Side-chain swaps in a nanobody against an RNase H domain protein

The target was an RNase H type-1 domain-containing protein from the Microgenomates group.

Target sequence: MKLSIFCDGGARGNPGPAATGFVVKDHTGHILHQHSEAIGTATNNVAEYRAVLSALQWLIPQLDARRYQLDAVNFFLDSALVVNQLNGRFKIKSAHLRDLIVQVKILESKVTAPITYTAIPRTQNSQADSLVNQALDSSFL

Starting nanobody, numbered sequentially rather than by an antibody scheme: DVQLVESGGGLVQPGGSLRLSCAASESLANIDYMAWYRQGPGEQRELVAVISSEGRKKYADSVKGRFTISRDNAKNMVYLLMSNLRPEDTAVYYCNRWSPGPWGQGTQVTVSS

Backbone model:
Amino acid sequence: MKLSIFCDGGARGNPGPAATGFVVKDHTGHILHQHSEAIGTATNNVAEYRAVLSALQWLIPQLDARRYQLDAVNFFLDSALVVNQLNGRFKIKSAHLRDLIVQVKILESKVTAPITYTAIPRTQNSQADSLVNQALDSSFL
Amino acid sequence: DVQLVESGGGLVQPGGSLRLSCAASESLANIDYMAWYRQGPGEQRELVAVISSEGRKKYADSVKGRFTISRDNAKNMVYLLMSNLRPEDTAVYYCNRWSPGPWGQGTQVTVSS
């Protein structure tokens, strides 16, 4: 089975109130899972990384429980910067982002299926973007 | 597409030392992070050490104080110096440019009395 995981993160302000969202789909586009979460004050890039981290944190228990037998896990983000950093192509200058990518790579290594990261247009990431906005709109503060 | 070839593994007694090497097919100057991973028998692959192009290093807690990662950008080499080796360090060790794949063949390290 192949999973497609659409991730988005955003802040209202940079930094500002921030949230993450991700949507998990099978190869037919059926939604298997979705999640959103307010994460407090962060930058847009921190929120983008936290969305990937959140998706991996969800995925690993599913594999341990053998809920899915995966041939591949394909991540989609609308940030070319973050995608290129996750693929090892761009330097990471921010100390905070360096700490986050280390956490992502630790979790990534526990996934036995092949993983990909692909940049997509923001218009193709609308479901994940909606989840981010829901989390931000639901926040009292 | 950077090809990475790991070498320097072998059989060693507990408390011994080994130095692993990773030869890159292309210049490391444009590659920010280089990493060593390992996979023990029946284990998941784990991140062991990472080094940035500026020489910033991080280690897994299980190897801190015993392993040292280094890189030589002029020679397109990455190294892992392993000291005070323990049986639980037995694994295939992989070099990676911090991409999710493809993985090389790795180099086997076996720590046994």

All structures and effects on binding described here were predicted by a model, not measured in a laboratory.

The first mutant changed three residues in the binder's CDR3 loop: arginine 97 to glutamine, tryptophan 98 to aspartate and serine 99 to alanine. Arg97 had hydrogen-bonded to the backbone of target Gly88, Trp98 had rested against target Ile101, Val102 and Lys105, and Ser99 had only grazed the surface. The mutant was predicted to bind far worse. The model could not place it reliably, perhaps because a charge had replaced a large ring on a mostly nonpolar patch, though no swap could be blamed individually.

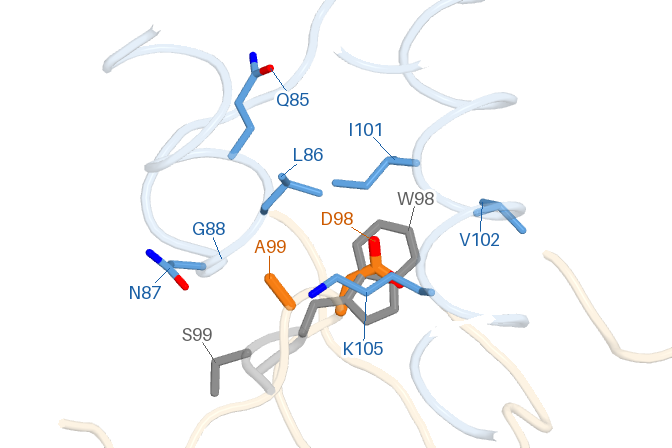
Tryptophan 98 to aspartate and serine 99 to alanine are overlaid on the earlier pose, with old side chains gray, new ones orange and target residues, including Ile101, Val102 and Lys105, blue. Dashes in these pictures mark polar contacts in a single prediction; the description keeps to bonds found in a majority of the models.

Returning to the starting sequence, the second mutant changed glutamate 54 to glutamine, lysine 58 to arginine and proline 100 to valine. Glu54 and Lys58 had formed salt bridges with target Lys91 and Asp99, respectively, while Pro100 had touched target Ile115 and Tyr117. The combination was computed to be highly unfavorable. No dependable complex emerged, and either disturbed charge pairing or the loss of proline's rigidity could have been responsible.

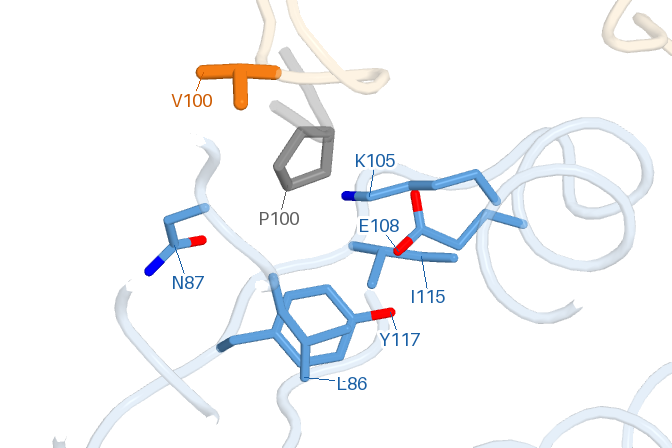
Proline 100 to valine is shown near target Ile115 and Tyr117.

The third mutant changed aspartate 32 to lysine in CDR1, where the aspartate had touched target Lys91 and hydrogen-bonded to the backbone of target Ile92. By the model, it was much less likely to bind. Its position was uncertain, but lysine cannot accept a hydrogen bond as aspartate does, and its charge would probably repel target Lys91.

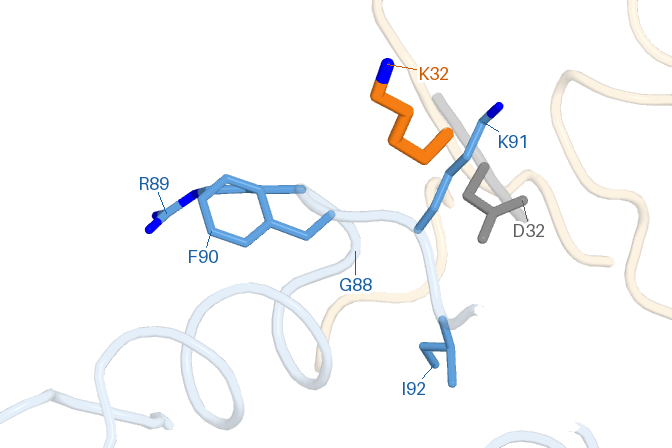
Aspartate 32 to lysine is shown beside target Lys91 and Ile92.

The fourth mutant changed aspartate 32 to tyrosine, at the same contact with target Lys91 and Ile92. This swap was predicted to weaken binding, though less severely than lysine. Again the placement was unreliable. Together, the two results suggested that losing the small acidic group was costly and that reversing its charge cost more.

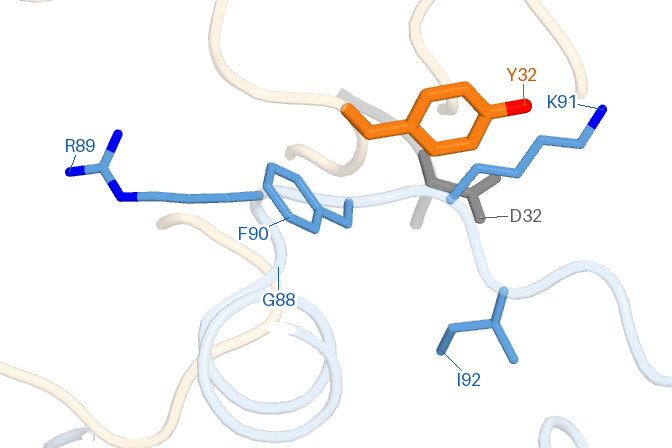
Aspartate 32 to tyrosine appears with the target loop from Gly88 to Ile92.

In the fifth mutant, the swap was proline 100 to tyrosine, at the contact with Ile115 and Tyr117 on a target strand. Predicted binding was far worse, so the starting sequence remained the working design. No trustworthy contacts could be read, but the larger ring may have fitted poorly, or CDR3 may have needed proline to hold its shape.

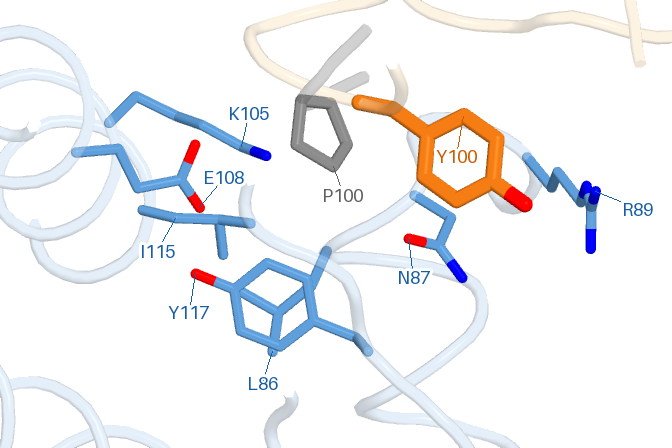
Proline 100 to tyrosine is drawn with target Asn87, Ile115 and Tyr117.

The sixth mutant changed serine 99 to aspartate. The serine had made only glancing contact with target Leu86, Asn87, Lys105 and Glu108. The swap was predicted to strengthen binding greatly, and this mutant became the working design. The new aspartate merely brushed target Asn87. Elsewhere, binder Ala29 gained a backbone hydrogen bond to target Lys91, framework Leu47 met target Lys105, and Pro100 traded target Ile115 for Asn87. Binder Tyr33 lost contact with target Ile92, and Trp98 lost its backbone hydrogen bond to target Lys105. These shifts did not clearly explain so large a gain, although longer-range attraction to target Lys105 may have contributed.

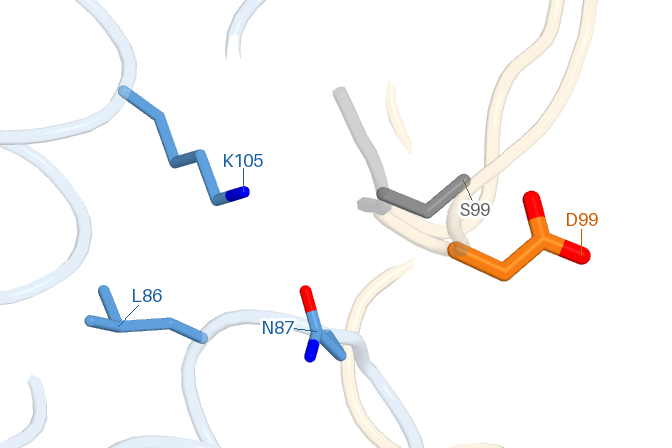
Serine 99 to aspartate is shown near target Leu86, Asn87 and Lys105.

The seventh mutant changed tyrosine 33 to phenylalanine, removing the hydroxyl from a CDR1 ring that had lain against target Arg98 and Val102. The swap was computed to be unfavorable and was not kept. The ring still met target Arg98 but touched Ile101 instead of Val102, a small shift that offered no clear reason for the loss.

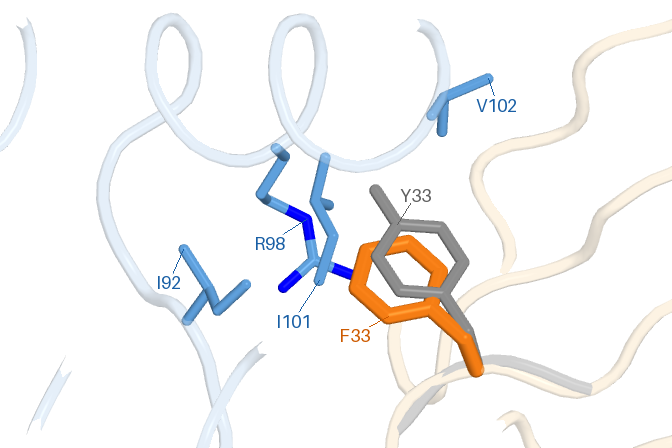
Tyrosine 33 to phenylalanine appears beside target Arg98, Ile101 and Val102.

The eighth mutant combined asparagine 30 to serine, arginine 97 to isoleucine and aspartate 99 to glycine. Binder Asn30 and Asp99 had lightly touched target Lys91 and Asn87, respectively, and Arg97 had bonded to the backbone of target Gly88. The model rated it far less likely to bind and gave it no reliable position. Losing the arginine's hydrogen bond, or replacing the helpful aspartate with flexible glycine, could have unsettled CDR3.

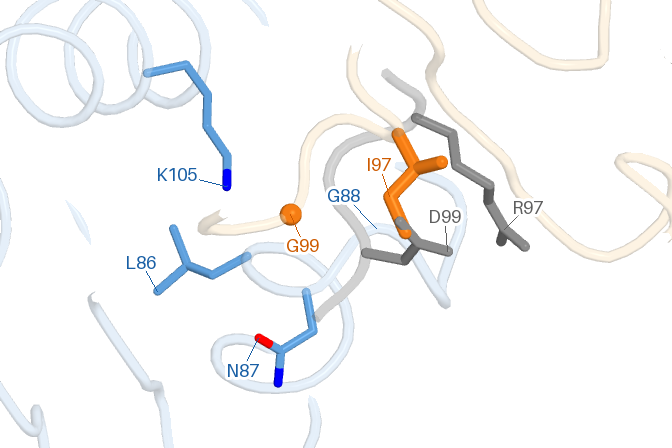
Aspartate 99 to glycine and arginine 97 to isoleucine are shown near target Asn87 and Gly88.

The ninth mutant combined asparagine 30 to glycine, tyrosine 33 to phenylalanine and tryptophan 98 to phenylalanine. Asn30 had skimmed target Lys91, and Tyr33 had touched target Arg98 and Val102. Trp98 had covered target Ile101, Val102 and Lys105, with a hydrogen bond between its backbone and that of target Gly88. This mutant was predicted to bind better, and all three swaps entered the working design.

Gly30 made no lasting contact, and Phe33 met target Arg98 and Ile101. Phe98 kept the tryptophan's contacts and restored the backbone hydrogen bond to target Lys105, while Pro100 settled against target Ile115 and Tyr117. The smaller ring may have seated CDR3 better, but its effect was not isolated. Phe33 had been unfavorable alone, so its companions either outweighed or altered its effect.

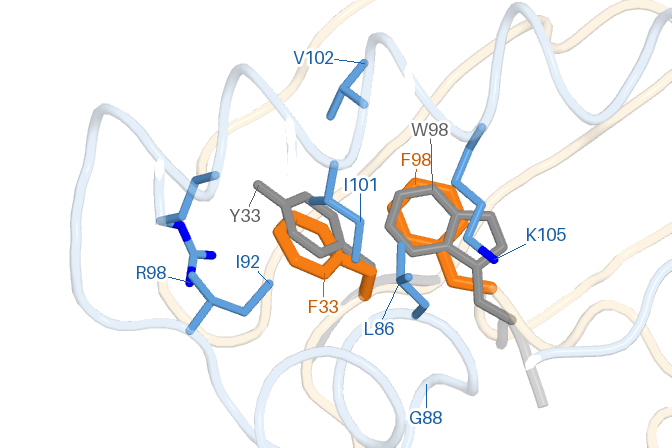
Tryptophan 98 to phenylalanine and tyrosine 33 to phenylalanine are drawn with target Arg98, Ile101, Val102 and Lys105.

The tenth mutant changed aspartate 32 to tyrosine, phenylalanine 98 to tryptophan and aspartate 99 to serine. By then, Asp32 had added a salt bridge with target Arg98 to its earlier contacts. Phe98 had lain on the target helix around Val102, and binder Asp99 had grazed target Asn87. The set was predicted to weaken binding sharply. No clear arrangement emerged, but the result was consistent with removing two aspartates that single swaps had each shown to be favored.

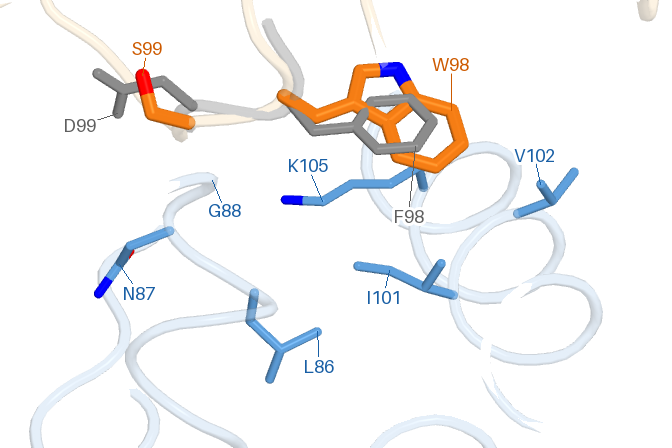
Phenylalanine 98 to tryptophan and aspartate 99 to serine appear near target Asn87, Ile101 and Lys105.

The eleventh mutant changed alanine 29 to serine in CDR1, where the alanine had scarcely reached target Lys91. Predicted binding was essentially unchanged, and the alanine stayed. Serine made the same faint contact, suggesting that its hydroxyl found no useful partner.

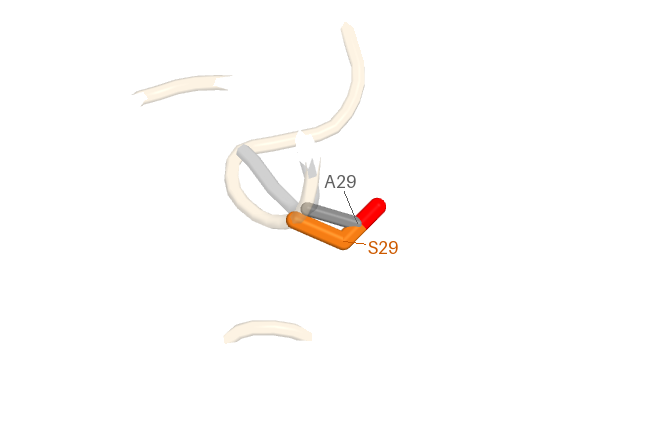
Alanine 29 to serine is shown with no target residue close enough to draw.

The twelfth mutant changed aspartate 32 to serine, phenylalanine 33 to leucine and phenylalanine 98 to isoleucine. Asp32 had engaged target Lys91, Ile92 and Arg98, while the two rings together had covered target Arg98, Ile101, Val102 and Lys105. These swaps were computed to be strongly unfavorable, and the modelled complex was unreliable. Branched side chains may have covered the helix less well than flat rings, although losing the aspartate could also have explained the result.

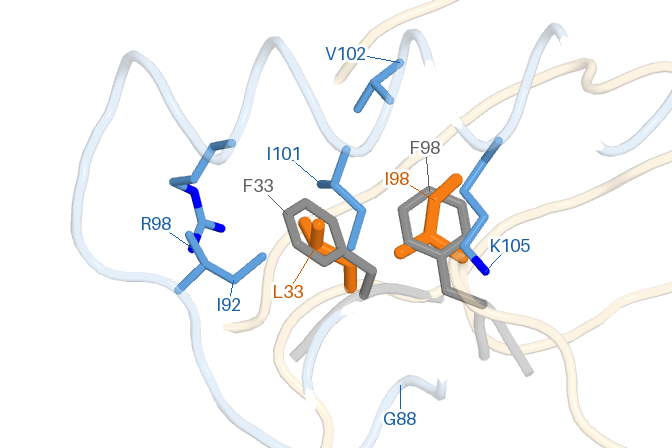
Phenylalanine 98 to isoleucine and phenylalanine 33 to leucine are overlaid on the earlier pose beside target Arg98, Ile101 and Val102.

The thirteenth mutant changed serine 52 to aspartate in CDR2, where the serine had hydrogen-bonded to target Arg98. It was more likely to bind, by the model, and became the working design. Asp52 lay against the same arginine and formed a salt bridge with it. A negative charge probably suited this spot because binder Arg56 also sat close to target Arg98, and the aspartate could offset their repulsion.

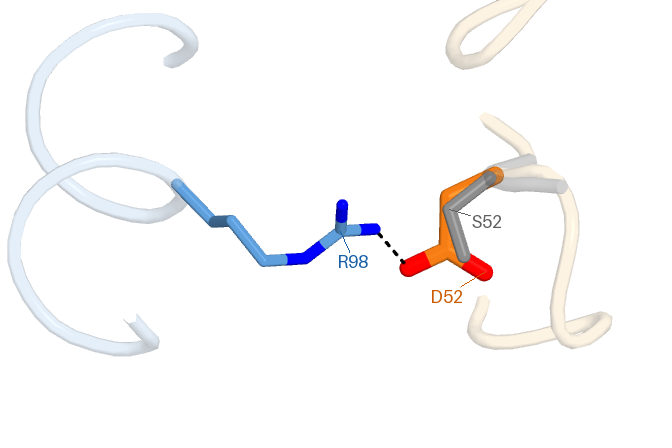
Serine 52 to aspartate is shown with target Arg98.

The fourteenth mutant changed glycine 101 to asparagine, at a CDR3 position that had no persistent target contact. The swap was computed to be roughly neutral and was not carried forward. Asn101 hydrogen-bonded to the backbone of target Ile115, but that bond may only have repaid the cost of displacing water.

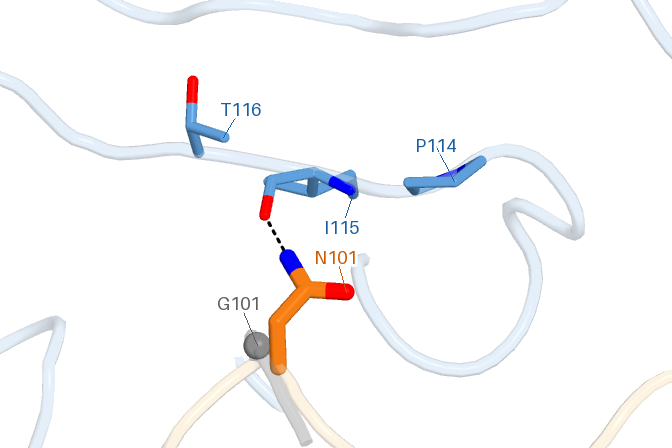
Glycine 101 to asparagine appears near target Pro114, Ile115 and Thr116.

The fifteenth mutant changed aspartate 32 to tyrosine, phenylalanine 98 to tryptophan and proline 100 to glycine. Asp32 had contacted target Lys91, Ile92 and Arg98, Phe98 the target helix and Gly88, and Pro100 target Ile115 and Tyr117. The mutant was predicted to bind much worse. Without a dependable structure the cause remained open, though every earlier mutant lacking Asp32 or Pro100 had also lost ground.

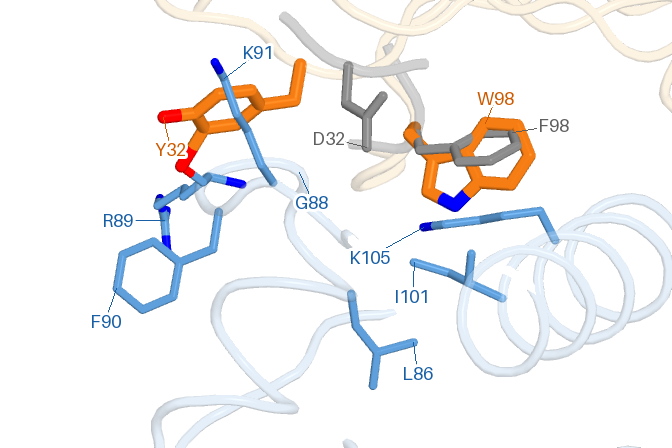
Phenylalanine 98 to tryptophan and aspartate 32 to tyrosine are drawn with target Gly88, Lys91, Ile101 and Lys105.

The best design overall was the thirteenth mutant, which carried Gly30, Phe33, Asp52, Phe98 and Asp99. Its interface was modelled with confidence, and it was predicted to bind far better than the starting nanobody.

Final sequence: DVQLVESGGGLVQPGGSLRLSCAASESLAGIDFMAWYRQGPGEQRELVAVIDSEGRKKYADSVKGRFTISRDNAKNMVYLLMSNLRPEDTAVYYCNRFDPGPWGQGTQVTVSS

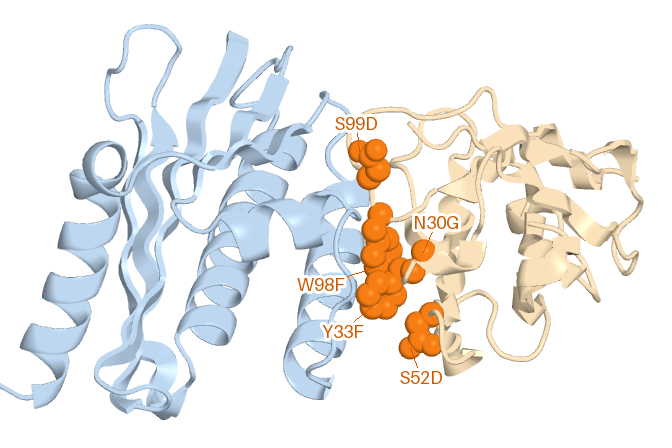
The whole final complex shows the target in pale blue, the binder in pale orange and the side chains that differ from the start as orange spheres.

The predictions favored a binder that met this target's basic residues with small acidic ones: Asp32 beside target Lys91 and Arg98, and Asp52 beside target Arg98. Aspartate was also strongly favored at binder position 99, despite little direct contact. Aromatic rings at binder positions 33 and 98 covered the helix around target Ile101, with phenylalanines favored only as a set with Gly30. Pro100 met the target strand, Arg97 bonded to target Gly88, and Lys58 paired with target Asp99, although the latter two binder residues were never varied alone. Framework Tyr37, Gln44, Arg45 and Leu47, all untested, lined the target helix from Lys105 to Lys110. The predictions argued against lysine or tyrosine at binder position 32, against replacing Pro100 and, on the weaker evidence of combined swaps, against a nonaromatic side chain at binder position 98.